Student: The target is cancer-related nucleoside-triphosphatase isoform X1, from Bilateria.

Target sequence: MAHGYQHVFLTGPPGIGKTTIIEKVCKELRLKSISMKGFFTAELREDGKRVGFDIISLDGNRCPLARIGIDSEGTGPKVGQYVVKSFESVALPILQTEMSHVTVLDEVGKMELFSQRFELAVKNVFATNTSILGTIPLQKGRPIPLVEFIRTHPSVKLFTVDYKNRDSVPYEIVNLLASAGESHGKP

Starting minibinder: MTEEEVFELFFELKSLLAQGKKKEAKKLAEKYGVSINEREEDGFLIFELQLENTNWRVEISIPKQ

In silico complex, binder last:
């Protein structure tokens, strides 16, 4: 009846490879037949310039999370940012449906937390038996209450990803989450 | 403003609006040139924030209750 950590979160600087780690972990968990649901954040670029972000569910559904104005100096077309309704259309059903062994949340960050509905849904997921595999931003500027709740949660193992550990962290996460699933499914 | 600074500003505005601090949000928005448009939809207050003279905008949903 002893349990290890139920949830795993990664933090670290932008571009350090957090999403790549999450994708590798998901591939390994799938090979172990561990059920999963959730989403990843994907960056969009045009001509080498960032133009926005999408959310891609593990089932392949894709929607805009954010769109950044065109990097034209006041002369190009203007592109609106569709954060709340688009993101919620994919993210909320994932969090409100039947439990999977692992729920992937890449990322519980500033863009996603523009949605109050998402924030409440994430809090509710912590009250369920799923194991969350997610990412949160580094502490930078004003603390975000939900992010700090996750960072300090007793059931969360938090990995601060850097160049020294990023190749080993996926293996540790797979072992942790596979073990958590065994405890969850035991009775 | 940089991309990160814009997101930080919009997130601070979201936080104030979620706390019901409309006056403070409006004051901060005016300081940085952000327009706030409010509407009601399906039991939610919807705030559209737009950084003036840019393509930066976000739509925030907050439960009325």

Tutor: Every structure and effect on binding here is a computational prediction, not a measurement.

Student: The first step gives the binder serine in place of Ile60 and asparagine in place of Ser61. In strand 3, Ile60 touches target Phe114 and Ser61 hydrogen-bonds to target Glu88. Should I worry about binding?

Tutor: No, it is predicted to improve, and both replacements stay. Those contacts persist, while Ser60 adds a hydrogen bond to the target backbone at Phe114, and Asn61 does so at Phe114 and Gln116. A smaller residue 60 may let the strand settle closer, though neither replacement can take sole credit.

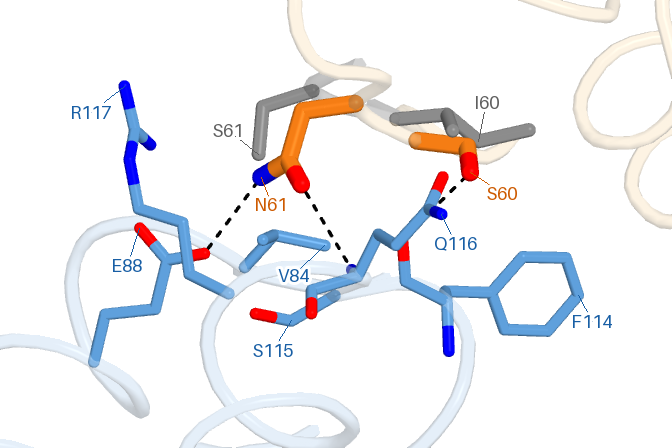
Ser60 and Asn61 in orange, with the old side chains in gray and target residues including Glu88, Phe114 and Gln116 in blue. In every panel, a dashed line is a polar contact in that particular model; some don't hold up in repeat predictions, and the text doesn't count them.

Student: What is the expected effect of valine in place of Ile46 and leucine in place of Pro63? Ile46, in strand 2, has no lasting target contact; Pro63, in strand 3, touches target Gln116.

Tutor: Binding is expected to strengthen greatly, so both carry forward. Val46 stays off the interface. Leu63 meets target Leu120 and hydrogen-bonds through its backbone to target Gln116, while binder Glu41 gains a salt bridge and hydrogen bond with target Arg117. Freeing the backbone from proline's ring plausibly contributes.

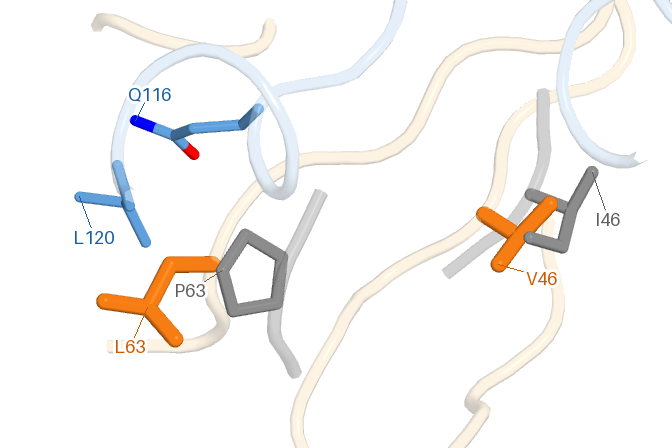
Leu63 and Val46, shown with target Gln116 and Leu120.

Student: How would binding shift with alanine in place of Val6, a helix 1 residue without steady target contact?

Tutor: Predicted binding hardly shifts, so Val6 stays. Alanine also makes no regular contact, which probably explains it.

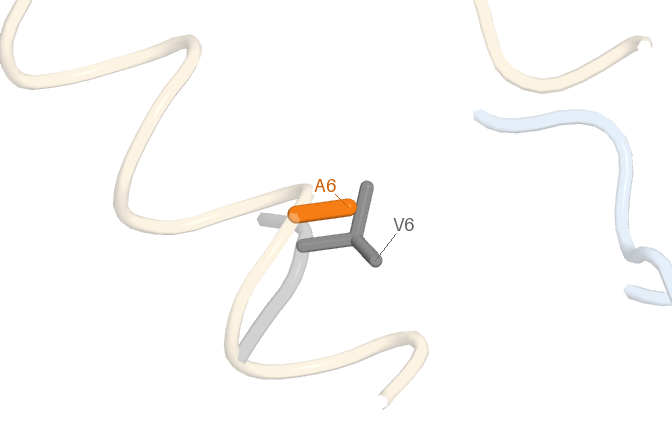
Alanine at position 6, with no target residue close enough to draw.

Student: Should I worry about glutamine in place of Glu3 and alanine in place of Glu8? In helix 1, Glu3 touches target Ile68 and Glu8 forms a salt bridge with target Lys110.

Tutor: Yes, binding is predicted to worsen, and neither is kept. Gln3 holds its contact, but Ala8 loses the salt bridge, and binder Glu41 loses its bridge to target Arg117. The missing charge pairs are the likely cost.

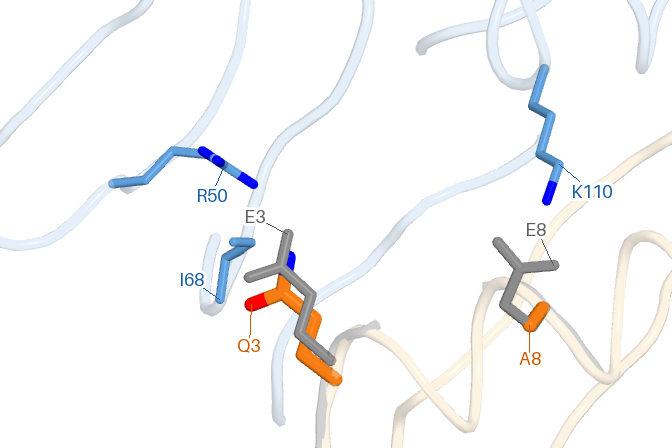
Gln3 and Ala8, shown with target Arg50, Ile68 and Lys110.

Student: What should I expect from lysine in place of Val58 and valine in place of Glu59? In strand 3, Val58 touches target Val79 and Phe114, pairing backbones with the former; Glu59 touches target Gln81 and Val84.

Tutor: Expect much weaker binding; both are dropped. Lys58 retains only target Phe114, Val59 meets target Gly80 and Gln81, and binder Glu41's bridge to target Arg117 disappears. Lysine's charge may suit this hydrophobic patch poorly, though either replacement could contribute.

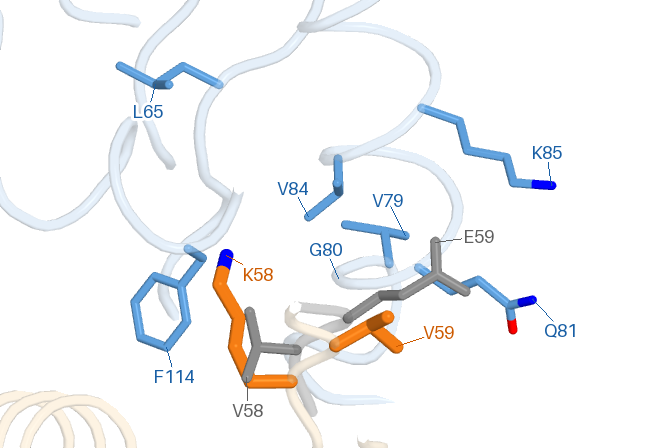
Lys58 and Val59, shown with target Val79, Gly80, Gln81 and Phe114.

Student: How would binding respond to valine in place of Phe44 and arginine in place of Glu59? Phe44, in strand 2, lies against target Gln116, Arg117 and Leu120, and Glu59 against target Gln81 and Val84.

Tutor: Predicted binding falls sharply, so neither stays. No reliable bound arrangement emerges, leaving no contacts to explain why.

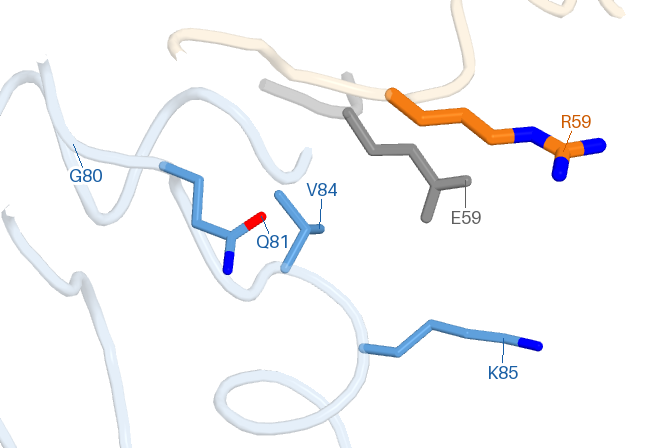
Arginine at position 59, shown with target Gln81, Val84 and Lys85.

Student: Is there cause for concern with proline in place of Glu59 and asparagine in place of Ser60? Glu59 touches target Gln81 and Val84, while Ser60 bonds to target Phe114's backbone.

Tutor: Yes, binding is predicted to be far worse, and both are discarded. The binder's placement is too uncertain to read contacts. Proline might disrupt the strand, and asparagine might crowd it.

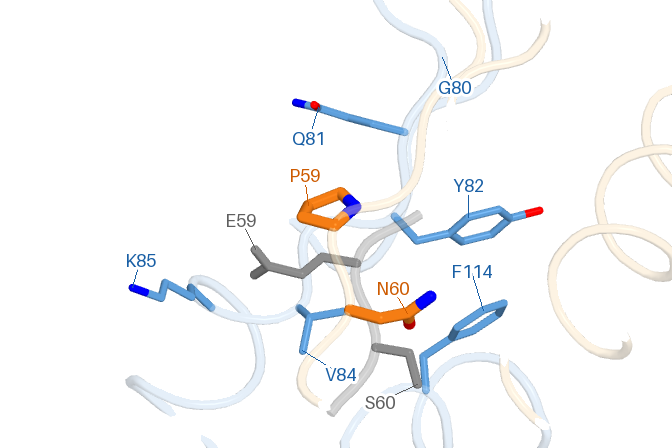
Pro59 and Asn60, shown with target Gln81, Tyr82, Val84 and Phe114.

Student: Briefly, what is expected from isoleucine in place of Arg39 and glutamine in place of Ser60? Arg39, in strand 1, sits near the similarly charged target Lys85; Ser60 bonds to target Phe114.

Tutor: Binding is expected to diminish greatly, so neither is kept. Ile39 has no stable contact, Gln60 touches target Phe114 without the hydrogen bond, and binder Phe11 loses target Leu113. Crowding at position 60 may outweigh any relief from repulsion.

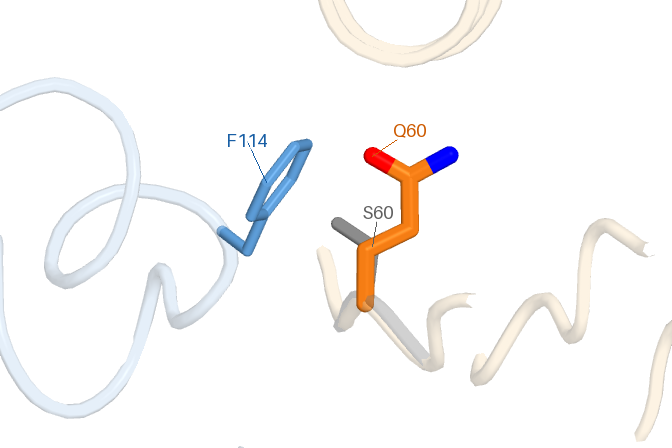
Glutamine at position 60, shown with target Phe114.

Student: How would binding shift with tyrosine in place of Asn55, a loop residue touching target Gly76?

Tutor: It is predicted to weaken, so Asn55 stays. Tyrosine finds no steady partner, perhaps because its ring fits poorly there.

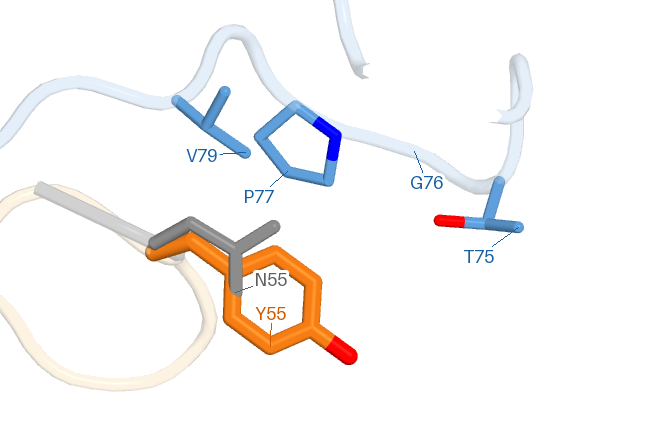
Tyrosine at position 55, shown with target Thr75, Gly76, Pro77 and Val79.

Student: Should I worry about glutamate in place of Phe44, whose ring contacts target Gln116, Arg117 and Leu120?

Tutor: Yes, predicted binding is far worse, and Phe44 remains. Glu44 forms a salt bridge with target Arg117, but the binder shifts and its Glu41 loses both links to that arginine. A charge pair apparently cannot substitute for the ring's broad packing.

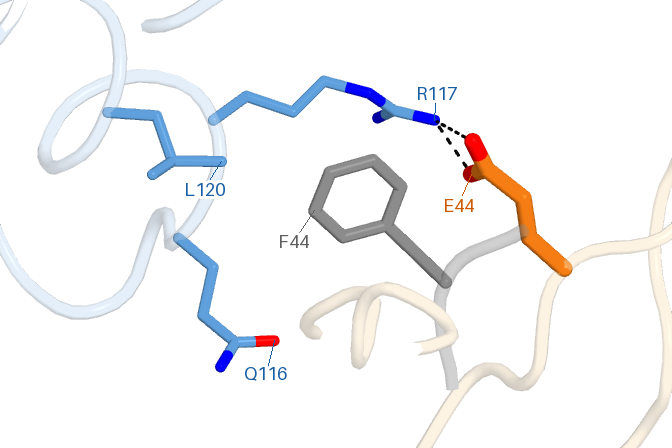
Glutamate at position 44, shown with target Gln116, Arg117 and Leu120.

Student: What is the expected effect of alanine in place of Val6 and tyrosine in place of Phe11? In helix 1, Val6 lacks a target partner, while Phe11 touches target Lys110, Leu113, Phe114 and Ile144.

Tutor: Weaker binding is expected, so neither carries forward. Tyr11 loses target Leu113, and binder Phe7 loses target Val79. Since Ala6 alone changes little, tyrosine is the likelier cause; its hydroxyl may disturb this largely nonpolar patch.

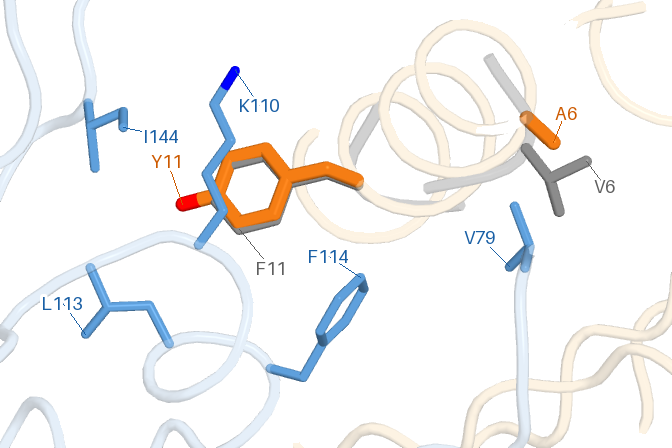
Tyr11 and Ala6, shown with target Lys110, Leu113, Phe114 and Ile144.

Student: How would binding change with glycine in place of Glu48 and alanine in place of Val58? Glu48, in strand 2, grazes target Gln81; Val58 contacts target Val79 and Phe114.

Tutor: Modelled binding is about the same, so the best design so far stands. Gly48 loses its contact, but Ala58 still touches target Phe114 and pairs backbones with target Val79. That valine trades binder Phe7 for binder Trp56, which may compensate.

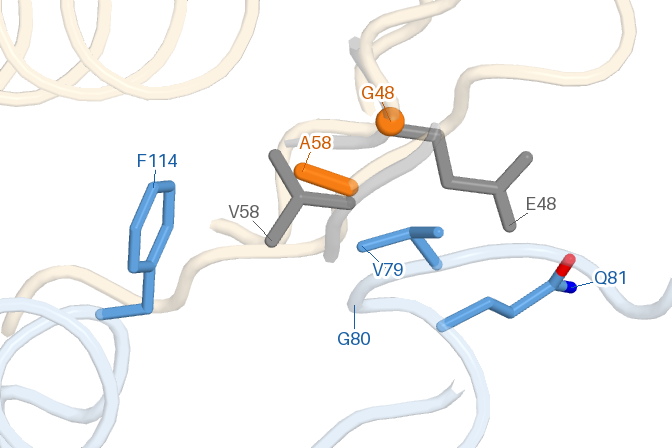
Ala58 and Gly48, shown with target Val79, Gln81 and Phe114.

Student: Need I worry about alanine in place of Ser60 and tyrosine in place of Leu63? Ser60 bonds to target Phe114, and Leu63 contacts target Gln116 and Leu120.

Tutor: No, predicted binding is largely unchanged, though neither is adopted. Tyr63 preserves leucine's contacts, and Ala60 touches target Phe114 without the hydrogen bond. Small size may therefore matter more at position 60 than the hydroxyl.

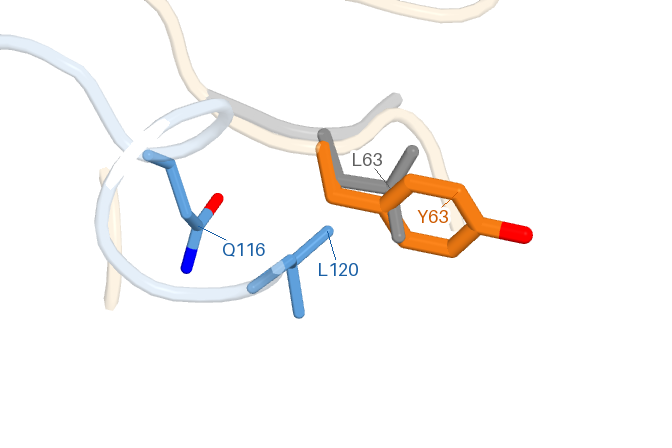
Tyrosine at position 63, shown with target Gln116 and Leu120.

Student: What should I expect from valine in place of Ile62, which brushes target Gln116 from strand 3?

Tutor: Expect stronger binding; this becomes the best design so far. Val62 also only brushes that glutamine, so its own contacts don't explain the gain. Elsewhere, binder Phe7 and Val58 gain target Tyr82, and binder Asn55 reaches target Val79, although Phe7 and Glu41 give up some contacts. The interface may be resettling.

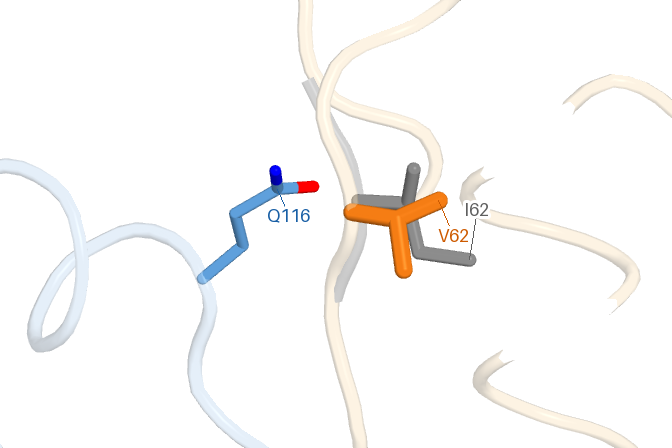
Valine at position 62, shown with target Gln116.

Student: How would binding shift with serine in place of Glu8 and tyrosine in place of Phe11? Glu8 pairs with target Lys110, and Phe11 touches target Lys110, Leu113, Phe114 and Ile144.

Tutor: It is predicted to weaken, so both are dropped. Tyr11 gains a hydrogen bond to target Lys110's backbone but loses target Leu113, and Ser8 makes no lasting contact. The new bond probably cannot repay the lost salt bridge and packing.

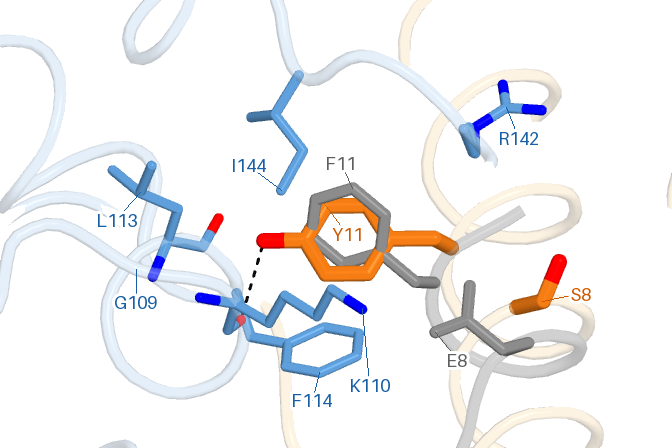
Ser8 and Tyr11, shown with target Lys110, Leu113, Phe114 and Ile144.

Student: Which design is best overall?

Tutor: The one carrying Val46, Ser60, Asn61, Val62 and Leu63, predicted to bind far better than the start: MTEEEVFELFFELKSLLAQGKKKEAKKLAEKYGVSINEREEDGFLVFELQLENTNWRVESNVLKQ

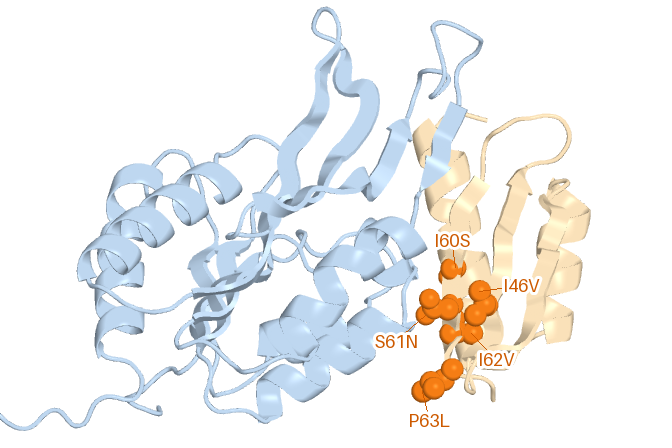
The final complex, with the target pale blue, the binder pale orange and side chains that differ from the start as orange spheres.

Student: What does this target want from a binder?

Tutor: The predictions favor nonpolar packing around target Phe114, supplied by binder Phe7, Phe10, Phe11 and Val58, and a ring at binder position 44 against target Gln116, Arg117 and Leu120. They also favor acidic residues at binder positions 8 and 41, facing target Lys110 and Arg117.

Strand 3 supplies backbone pairing, with binder Arg57 and Glu59 bonding to target Tyr82, and binder Asn61 to target Phe114 and Gln116. Along that strand, the favored designs have a small residue at 60, valine at 62, and leucine or tyrosine at 63.

The predictions argue against glutamate at binder position 44 and tyrosine at 11 or 55. Removing the charge at 8, placing lysine at 58, replacing Glu59 and enlarging residue 60 also look unfavorable, though that evidence comes only from paired replacements.